Antibody variants against a gamma-butyrobetaine hydroxylase-like N-terminal domain-containing protein

Target sequence: MRIPTAIKLHKASKTLELEYGSDERHVLSAEFLRVHSPSAEVQGHGNPVLQTGKLNVGLEQIEPAGQYALKLTFSDGHDSGLFTWDYLERLALNRQALWEDYLEALKKAGKSRDPDESVVKLML

Starting antibody Fv: VH: QVQLQESGAGLVKPSETLSLTCGVAGGSISIGFSSWIRQPPGKGLEWIGEILNARLTSYNPSLKSRVTISVDTSKSQFSLKLSSVTAADTAVYYCARTKVDEEPILGFAYWGQGTLVTVSS VL: DIQMTQSPSILSASVGDRVTITCRASQSIGSNLAWYQQKPGKAPTLVIYDASKLQSGVPSRFSGTESGTEFTLTISSLQPDDFATYYCQQYFDNPLTFGQGTKLEIK

Folding the sequences together gives this model.
Amino acid sequence: MRIPTAIKLHKASKTLELEYGSDERHVLSAEFLRVHSPSAEVQGHGNPVLQTGKLNVGLEQIEPAGQYALKLTFSDGHDSGLFTWDYLERLALNRQALWEDYLEALKKAGKSRDPDESVVKLML
Amino acid sequence: QVQLQESGAGLVKPSETLSLTCGVAGGSISIGFSSWIRQPPGKGLEWIGEILNARLTSYNPSLKSRVTISVDTSKSQFSLKLSSVTAADTAVYYCARTKVDEEPILGFAYWGQGTLVTVSS
Amino acid sequence: DIQMTQSPSILSASVGDRVTITCRASQSIGSNLAWYQQKPGKAPTLVIYDASKLQSGVPSRFSGTESGTEFTLTISSLQPDDFATYYCQQYFDNPLTFGQGTKLEIK
């Protein structure tokens, strides 16, 4: 288990920056974190619920939850996921693969990152 | 060897501000949790609050309106200010830190020796 | 707030005894629990972290276990140096909270 040596919230770019020593830096978008939130709502008690329409979600606040995790508050009001240090490291180290899997899941489901677009949009 | 030492006034008047500093030797103060814990004479331990990576603060809700924890990385020190004190704030005050090296340990691996602060006229 | 309830409050025992101190969390905290030893006039010292992991330099007669929300500290053969007050502490959620303490006394 590693704890980041620096944790930086960038509200304008909607990113969380994690450093592990002077030579290892990861930048995670708010959308990436939001769609991979460890909350029960997102993880579906072992059957993850595909998150859609999160393109514009930002990160409003970060704070420690005990010493075990980081609590993230997103601009859509989601704050129920506690990101453990191990989980943050896993997300950071696997960011590219997890992001590609997410995009493929959206494609297969006929869904979108765009909050103004819906598969149930009327067929006129 | 990481060593912590509290310093500050041992006597504070009611309604004034309690101010303590913890010096950190043998380790980086800019990484990990730096915390304040107090123990009233003959009683148990109460977490006051902490600061993660010299930036992210968390305070005990029972004290939150009166507590400030800050870090001076250039002096390798972190500090506690507790405003509007009463006799109920009389306690031994400890600074404490997590271990942050190759084998990090949550909880408090390092403690200062403690300093008694008495709130009295 | 997560309450940590220790039992017993006072434990009288003799050198060589096996002793057990328990700590119950008011909700699930996973393994986010530490045990501290405190001698009179001294700061606490870390004995166990992550519910069961022994801190460096702590004798192997100390052990920690967990079952649900119940945590135990065991000393397998009590030594004179072990008479102290013991505290559990959770670091799962804020505020961080300690048990009220267990004073281990010589019988």
């Amino acid at each position: 288990m590693r704890i980041p040596t620096a944790i930086k919230l960038h509200k304008a770019s909607k990113t969380l920056e994690l450093e592990y020593g002077s030579d290892e830096r990861h930048v995670l978008s708010a959308e990436f974190l939001r769609v991979h939130s460890p909350s029960a709502e997102v993880q579906g008690h072992g059957n993850p619920v595909l998150q859609t329409g999160k393109l514009n979600v930002g990160l409003e606040q970060i704070e420690p939850a005990g010493q075990y995790a980081l609590k993230l508050t997103f601009s859509d009001g989601h704050d129920s996921g506690l990101f453990t240090w191990d989980y943050l490291e896993r997300l950071a180290l696997n960011r590219q693969a997890l992001w590609e899997d997410y995009l493929e899941a959206l494609k297969k489901a006929g869904k979108s990152r765009d909050p103004d677009e819906s598969v149930v949009k009327l067929m006129l | 060897q990481v060593q912590l030492q509290e310093s500050g006034a041992g006597l504070v008047k009611p309604s004034e501000t309690l101010s303590l500093t913890c010096g950190v030797a043998g380790g980086s103060i800019s990484i990990g949790f730096s915390s304040w814990i107090r123990q009233p004479p003959g009683k148990g331990l109460e977490w006051i609050g902490e600061i993660l990576n010299a930036r992210l603060t968390s305070y005990n809700p029972s004290l939150k309106s009166r507590v400030t924890i800050s870090v001076d990385t250039s002096k390798s020190q972190f500090s506690l200010k507790l405003s509007s004190v009463t006799a109920a704030d009389t306690a031994v005050y400890y600074c404490a830190r997590t271990k942050v090296d190759e084998e990090p340990i949550l909880g408090f691996a390092y403690w200062g020796q403690g300093t008694l602060v008495t709130v009295s006229s | 707030d997560i309450q940590m309830t220790q039992s017993p409050s006072i434990l009288s025992a003799s050198v060589g005894d096996r002793v057990t101190i328990t700590c119950r969390a008011s909700q699930s905290i996973g393994s986010n629990l530490a045990w501290y030893q405190q001698k009179p006039g001294k700061a606490p010292t870390l004995v166990i972290y992550d519910a069961s992991k022994l801190q460096s330099g702590v004798p192997s007669r100390f052990s920690g276990t967990e079952s649900g929300t119940e945590f135990t500290l065991t000393i397998s053969s009590l030594q004179p140096d072990d008479f102290a007050t013991y505290y559990c502490q959770q670091y799962f959620d804020n505020p961080l909270t300690f048990g009220q303490g267990t004073k281990l006394e010589i019988k």

The site combines the target's N-terminal stretch, Met1 to Ile7, with a loop carrying Gly66 and Gln67, flanking strand residues including Ile62, Pro64 and Tyr68, and Trp85 on a helix. Antibody residues are marked HC (heavy chain) or LC (light chain) and numbered sequentially along each chain; unmarked residues belong to the target. All structures and outcomes here are a model's predictions, plausible but untested by experiment. Each mutant is compared with its parent, the best design so far.

The first mutant has histidine in place of HC Asn53, glutamate in place of both HC Leu56 and HC Ser58, and histidine in place of LC Asp93. It is a far poorer predicted binder. In the parent, HC Asn53 hydrogen-bonds to the Pro4 backbone and HC Leu56 rests on Ile62 and Pro64. The mutant cannot be placed reliably, but a charge probably suits that nonpolar patch badly.

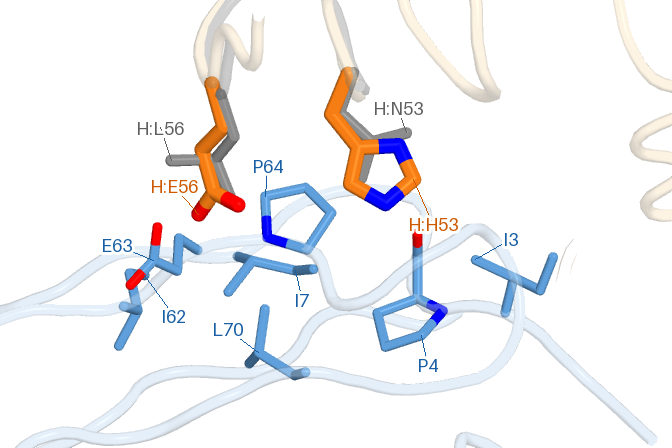
Histidine in place of HC Asn53 and glutamate in place of HC Leu56, overlaid on the parent's pose near Pro4, Ile62 and Pro64, with old side chains gray, new ones orange and target residues blue. Only one of the repeated predictions is pictured each time, with dashes for its possible hydrogen bonds; only those that persist from model to model count as bonds in the text.

Valine in place of HC Ile29, with threonine in place of HC Ser58, is predicted to improve binding. HC position 29 makes no lasting contact and HC position 58 only grazes Pro64, before and after, so the contacts do not explain the gain. This mutant becomes the parent.

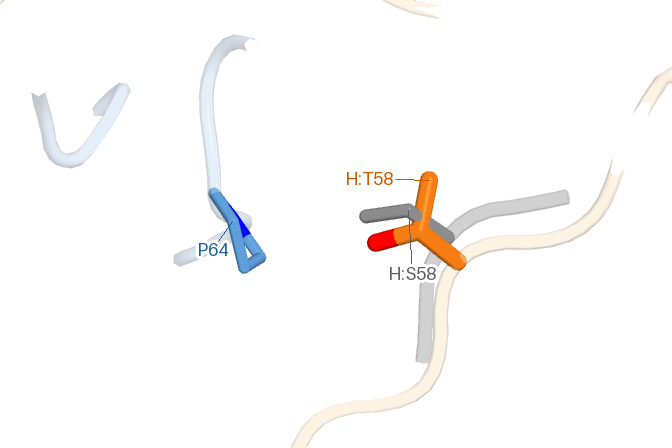
Threonine in place of HC Ser58, beside Pro64.

Leucine in place of HC Asn53 and isoleucine in place of LC Asn32 leave predicted binding about the same, and the parent stays. The leucine gives up the Pro4 hydrogen bond but extends along Thr5, Ala6 and Ile7, so packing may offset the loss. The isoleucine lies against Tyr68, as the asparagine does.

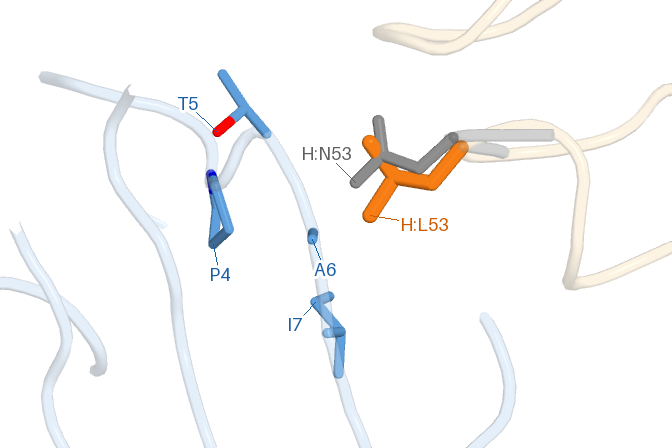
Leucine in place of HC Asn53, along Pro4 to Ile7.

Asparagine in place of HC Ser35, with valine in place of LC Asn94, is predicted to impair binding severely. No dependable pose emerges. The parent's LC Asn94 hydrogen-bonds to the backbone of Pro64 and Gly66, which a valine side chain cannot do, though enlarging HC Ser35 beside Gln67 may also cost something.

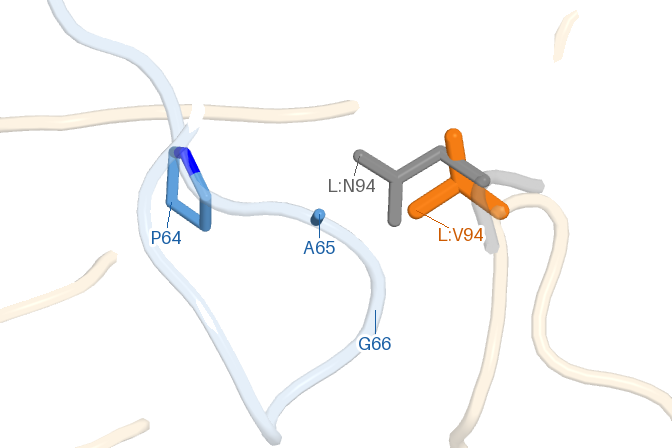
Valine in place of LC Asn94, near Pro64, Ala65 and Gly66.

With tyrosine in place of LC Phe92, predicted binding is essentially unchanged, and the swap is not kept. Either ring leans on Tyr68, and the added hydroxyl finds no evident partner.

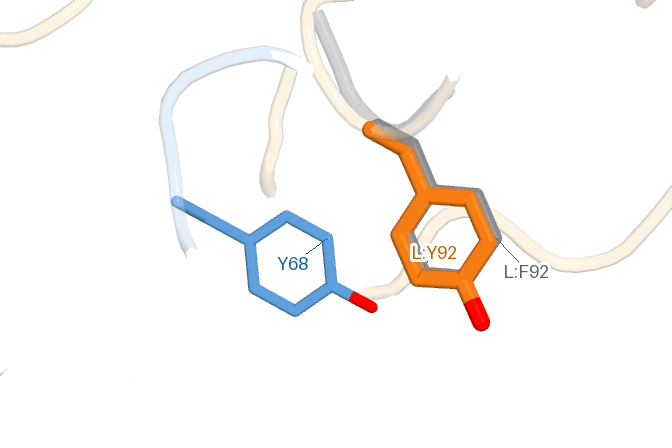
Tyrosine in place of LC Phe92, beside Tyr68.

Serine in place of both HC Ile31 and LC Tyr91 gives a poorer predicted binder. The serines keep the respective contacts with Thr5 and Gln67, including the backbone-to-backbone bond at LC position 91, but HC Gly107 loses its backbone hydrogen bond to Gln67. Smaller side chains may support the interface less firmly.

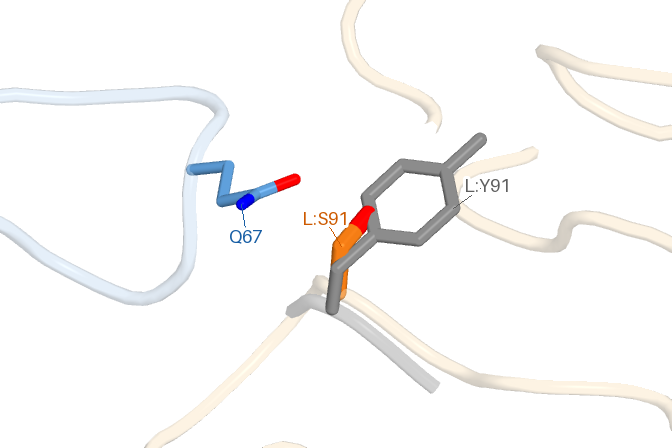
Serine in place of LC Tyr91, beside Gln67.

Glycine in place of HC Asp101 makes a better predicted binder and is carried forward. Neither residue steadily touches the target, so the cause is presumably indirect: glycine removes a charge and may let the third HC binding loop bend more comfortably.

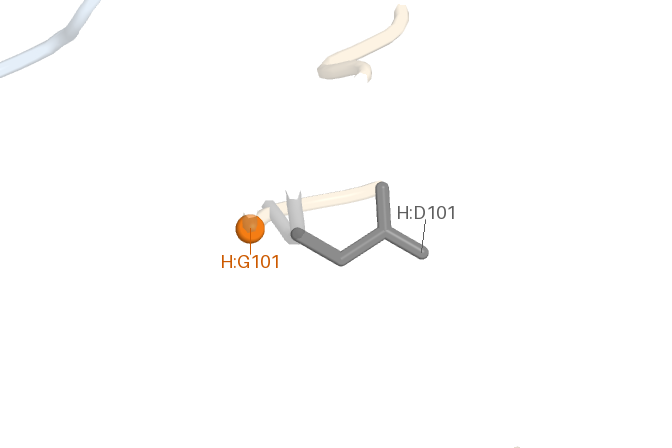
Glycine in place of HC Asp101, with no target residue near enough to draw.

The next mutant combines lysine in place of HC Ser30, tyrosine in place of HC Leu56, methionine in place of LC Phe92 and leucine in place of LC Asn94. Predicted binding falls sharply, and the pose is uncertain. Losing the LC Asn94 hydrogen bonds and crowding Ile62 and Pro64 with a ring are plausible causes, but the swaps cannot be separated.

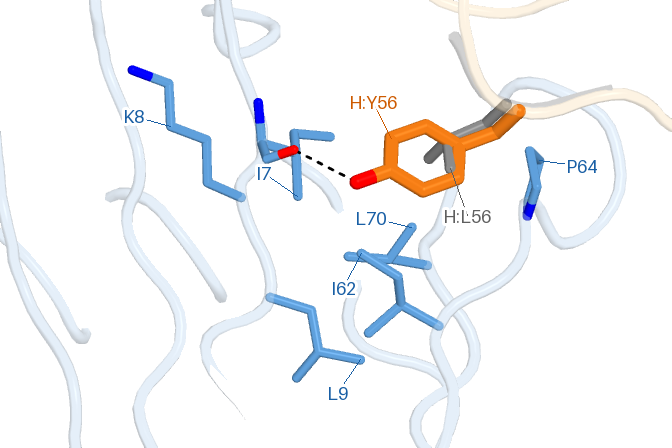
Tyrosine in place of HC Leu56, near Ile7, Ile62 and Pro64.

Threonine in place of HC Glu50 is predicted to impair binding. Glutamate hydrogen-bonds to Gln67, which the shorter threonine scarcely reaches. The backbone bond to Gln67 also shifts from HC Gly107 to HC Leu106, and HC Phe33 leaves Pro64. This lone swap suggests that the long acceptor helps position the target's loop.

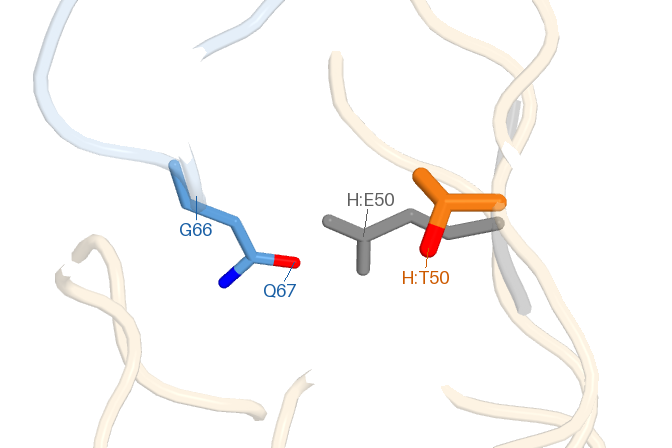
Threonine in place of HC Glu50, near Gly66 and Gln67.

Glutamine in place of HC Phe33, methionine in place of HC Leu56, and asparagine in place of both HC Ser35 and HC Gly107 yield a much poorer predicted binder, with no trustworthy pose. In the parent, HC Phe33 covers Pro64 and Gln67 while HC Gly107 bonds to Gln67. Removing the ring and enlarging the small residues probably disrupts that fit.

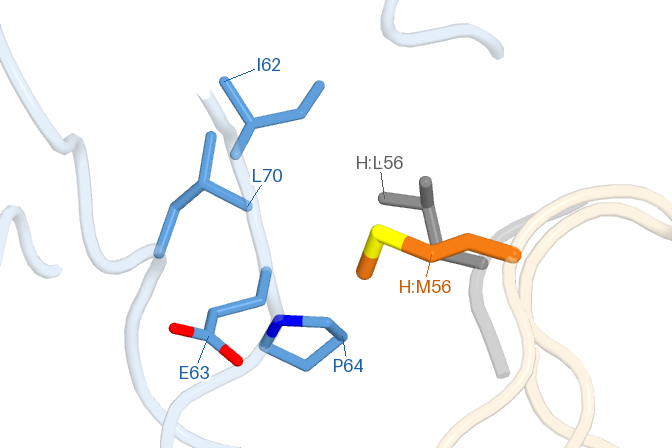
Methionine in place of HC Leu56, overlaid on the parent's pose near Ile62 and Pro64.

Leucine in place of HC Asn53, now with glutamine in place of LC Leu96, is predicted to impair binding greatly. The new glutamine still contacts Gly66 and Gln67 and adds a hydrogen bond to Gln67, but HC Glu50 loses its own, and HC Leu56 slips off Pro64. Since the same HC swap appears in a neutral mutant, suspicion falls on the glutamine, which may compete for Gln67.

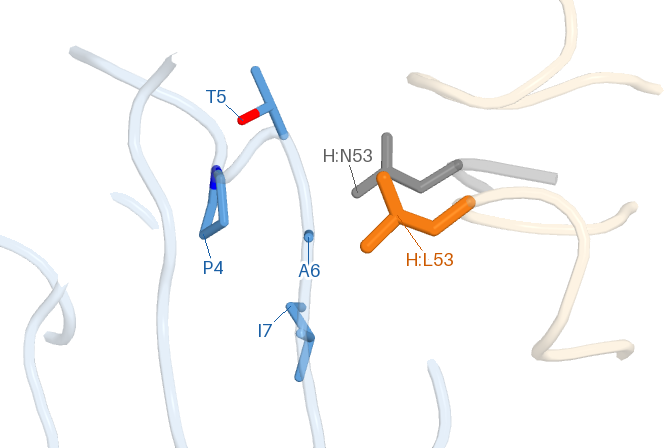
Leucine in place of HC Asn53, near Pro4, Thr5, Ala6 and Ile7.

With lysine in place of HC Asn53 and alanine in place of LC Tyr91, the antibody is a far poorer predicted binder. Its placement is unresolved. Alanine removes the ring that lies against Gln67, echoing the earlier serine, and lysine may fit poorly beside Pro4 and Thr5.

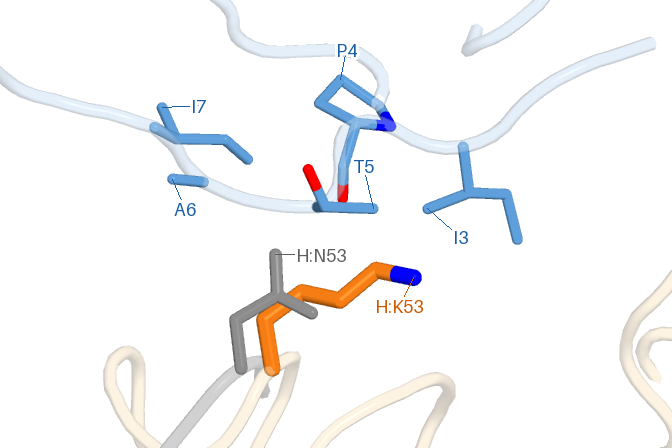
Lysine in place of HC Asn53, along Ile3 to Ile7.

Another mutant carries serine in place of both HC Arg55 and HC Lys99, isoleucine in place of HC Thr98, and glycine in place of LC Asn32. Together they are predicted to improve binding, and all pass into the parent. The swapped residues touch the target lightly at most, and glycine largely gives up Tyr68. Elsewhere, HC Leu56 gains Ile7 and HC Pro104 gains Ile3, so the benefit may come from loops settling onto nonpolar surface.

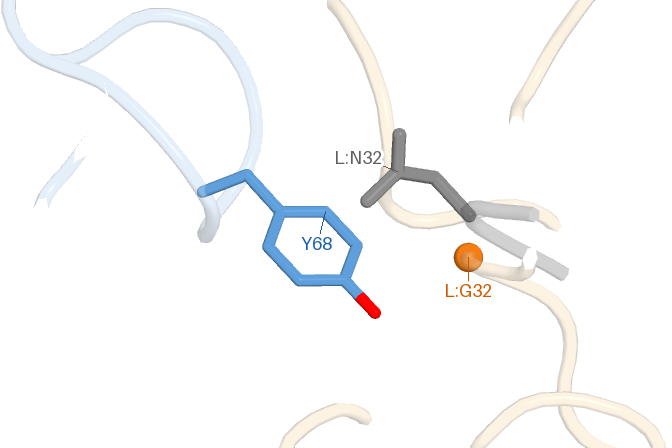
Glycine in place of LC Asn32, beside Tyr68.

Tyrosine in place of HC Phe33 and isoleucine in place of HC Leu56 produce a much poorer predicted binder. Tyrosine hydrogen-bonds to Trp85 but no longer packs against it or Pro64, while isoleucine loses Ile62. Even conservative swaps can apparently spoil a close nonpolar fit.

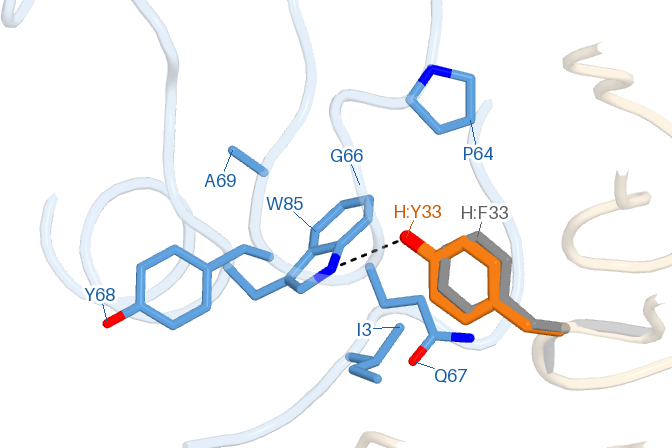
Tyrosine in place of HC Phe33, near Pro64, Gln67 and Trp85.

Leucine in place of HC Ile31, tyrosine in place of both HC Ser35 and HC Leu106, and valine in place of HC Phe108 are predicted to impair binding heavily. HC Tyr106 adds contact with Ile3 and HC Tyr35 hydrogen-bonds to Gln67, but Gln67 loses its bond to HC Glu50 and its packing with LC Leu96. The bulky HC Tyr35 may displace those partners.

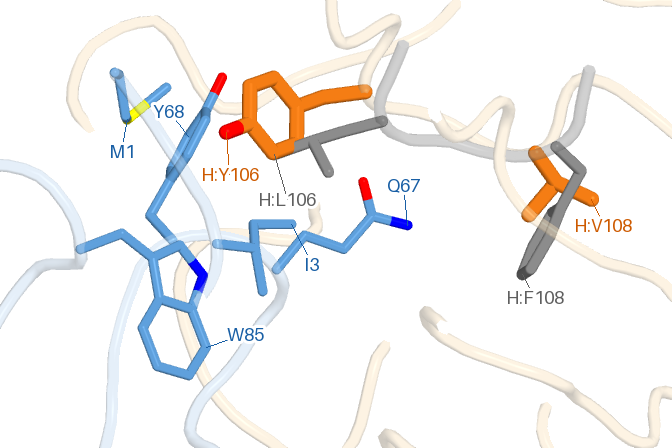
Tyrosine in place of HC Leu106 and valine in place of HC Phe108, near Met1, Ile3, Gln67 and Tyr68.

The best design is a far better predicted binder than the start. It carries HC Val29, HC Ser55, HC Thr58, HC Ile98, HC Ser99, HC Gly101 and LC Gly32, and its interface is modelled with confidence.

Final sequence: VH: QVQLQESGAGLVKPSETLSLTCGVAGGSVSIGFSSWIRQPPGKGLEWIGEILNASLTTYNPSLKSRVTISVDTSKSQFSLKLSSVTAADTAVYYCARISVGEEPILGFAYWGQGTLVTVSS VL: DIQMTQSPSILSASVGDRVTITCRASQSIGSGLAWYQQKPGKAPTLVIYDASKLQSGVPSRFSGTESGTEFTLTISSLQPDDFATYYCQQYFDNPLTFGQGTKLEIK

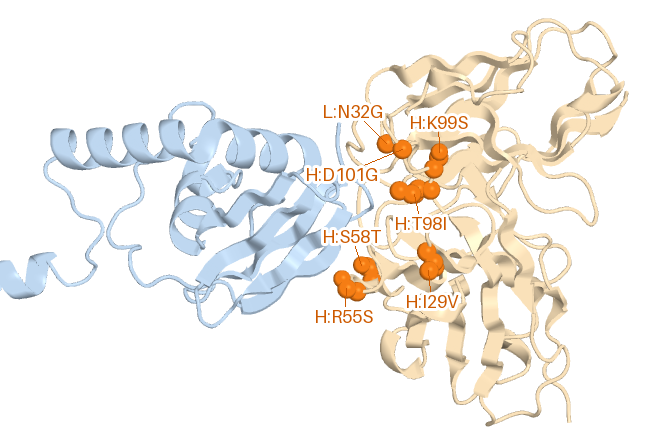
The final complex, with the target pale blue, the antibody pale orange and side chains that differ from the start as orange spheres.

The predictions favor a binder that surrounds Gln67 with a long acceptor at HC Glu50, backbone hydrogen bonds from HC Gly107 and LC Tyr91, and packing from that tyrosine and LC Leu96. They also favor an amide at LC Asn94 for the target's backbone, and closely fitting nonpolar side chains at HC Phe33, HC Leu52 and HC Leu56 across Ile62, Pro64 and Trp85. Of these, only HC Glu50 is swapped alone, so the rest are inferred from contacts and combined swaps.

The changes to avoid appear to be rival hydrogen-bond partners for Gln67, extra bulk at HC Ser35, a small residue at LC Tyr91 and polar groups on the nonpolar patch. The predicted gains come from swaps at or beyond the edge of the interface that leave its central contacts intact.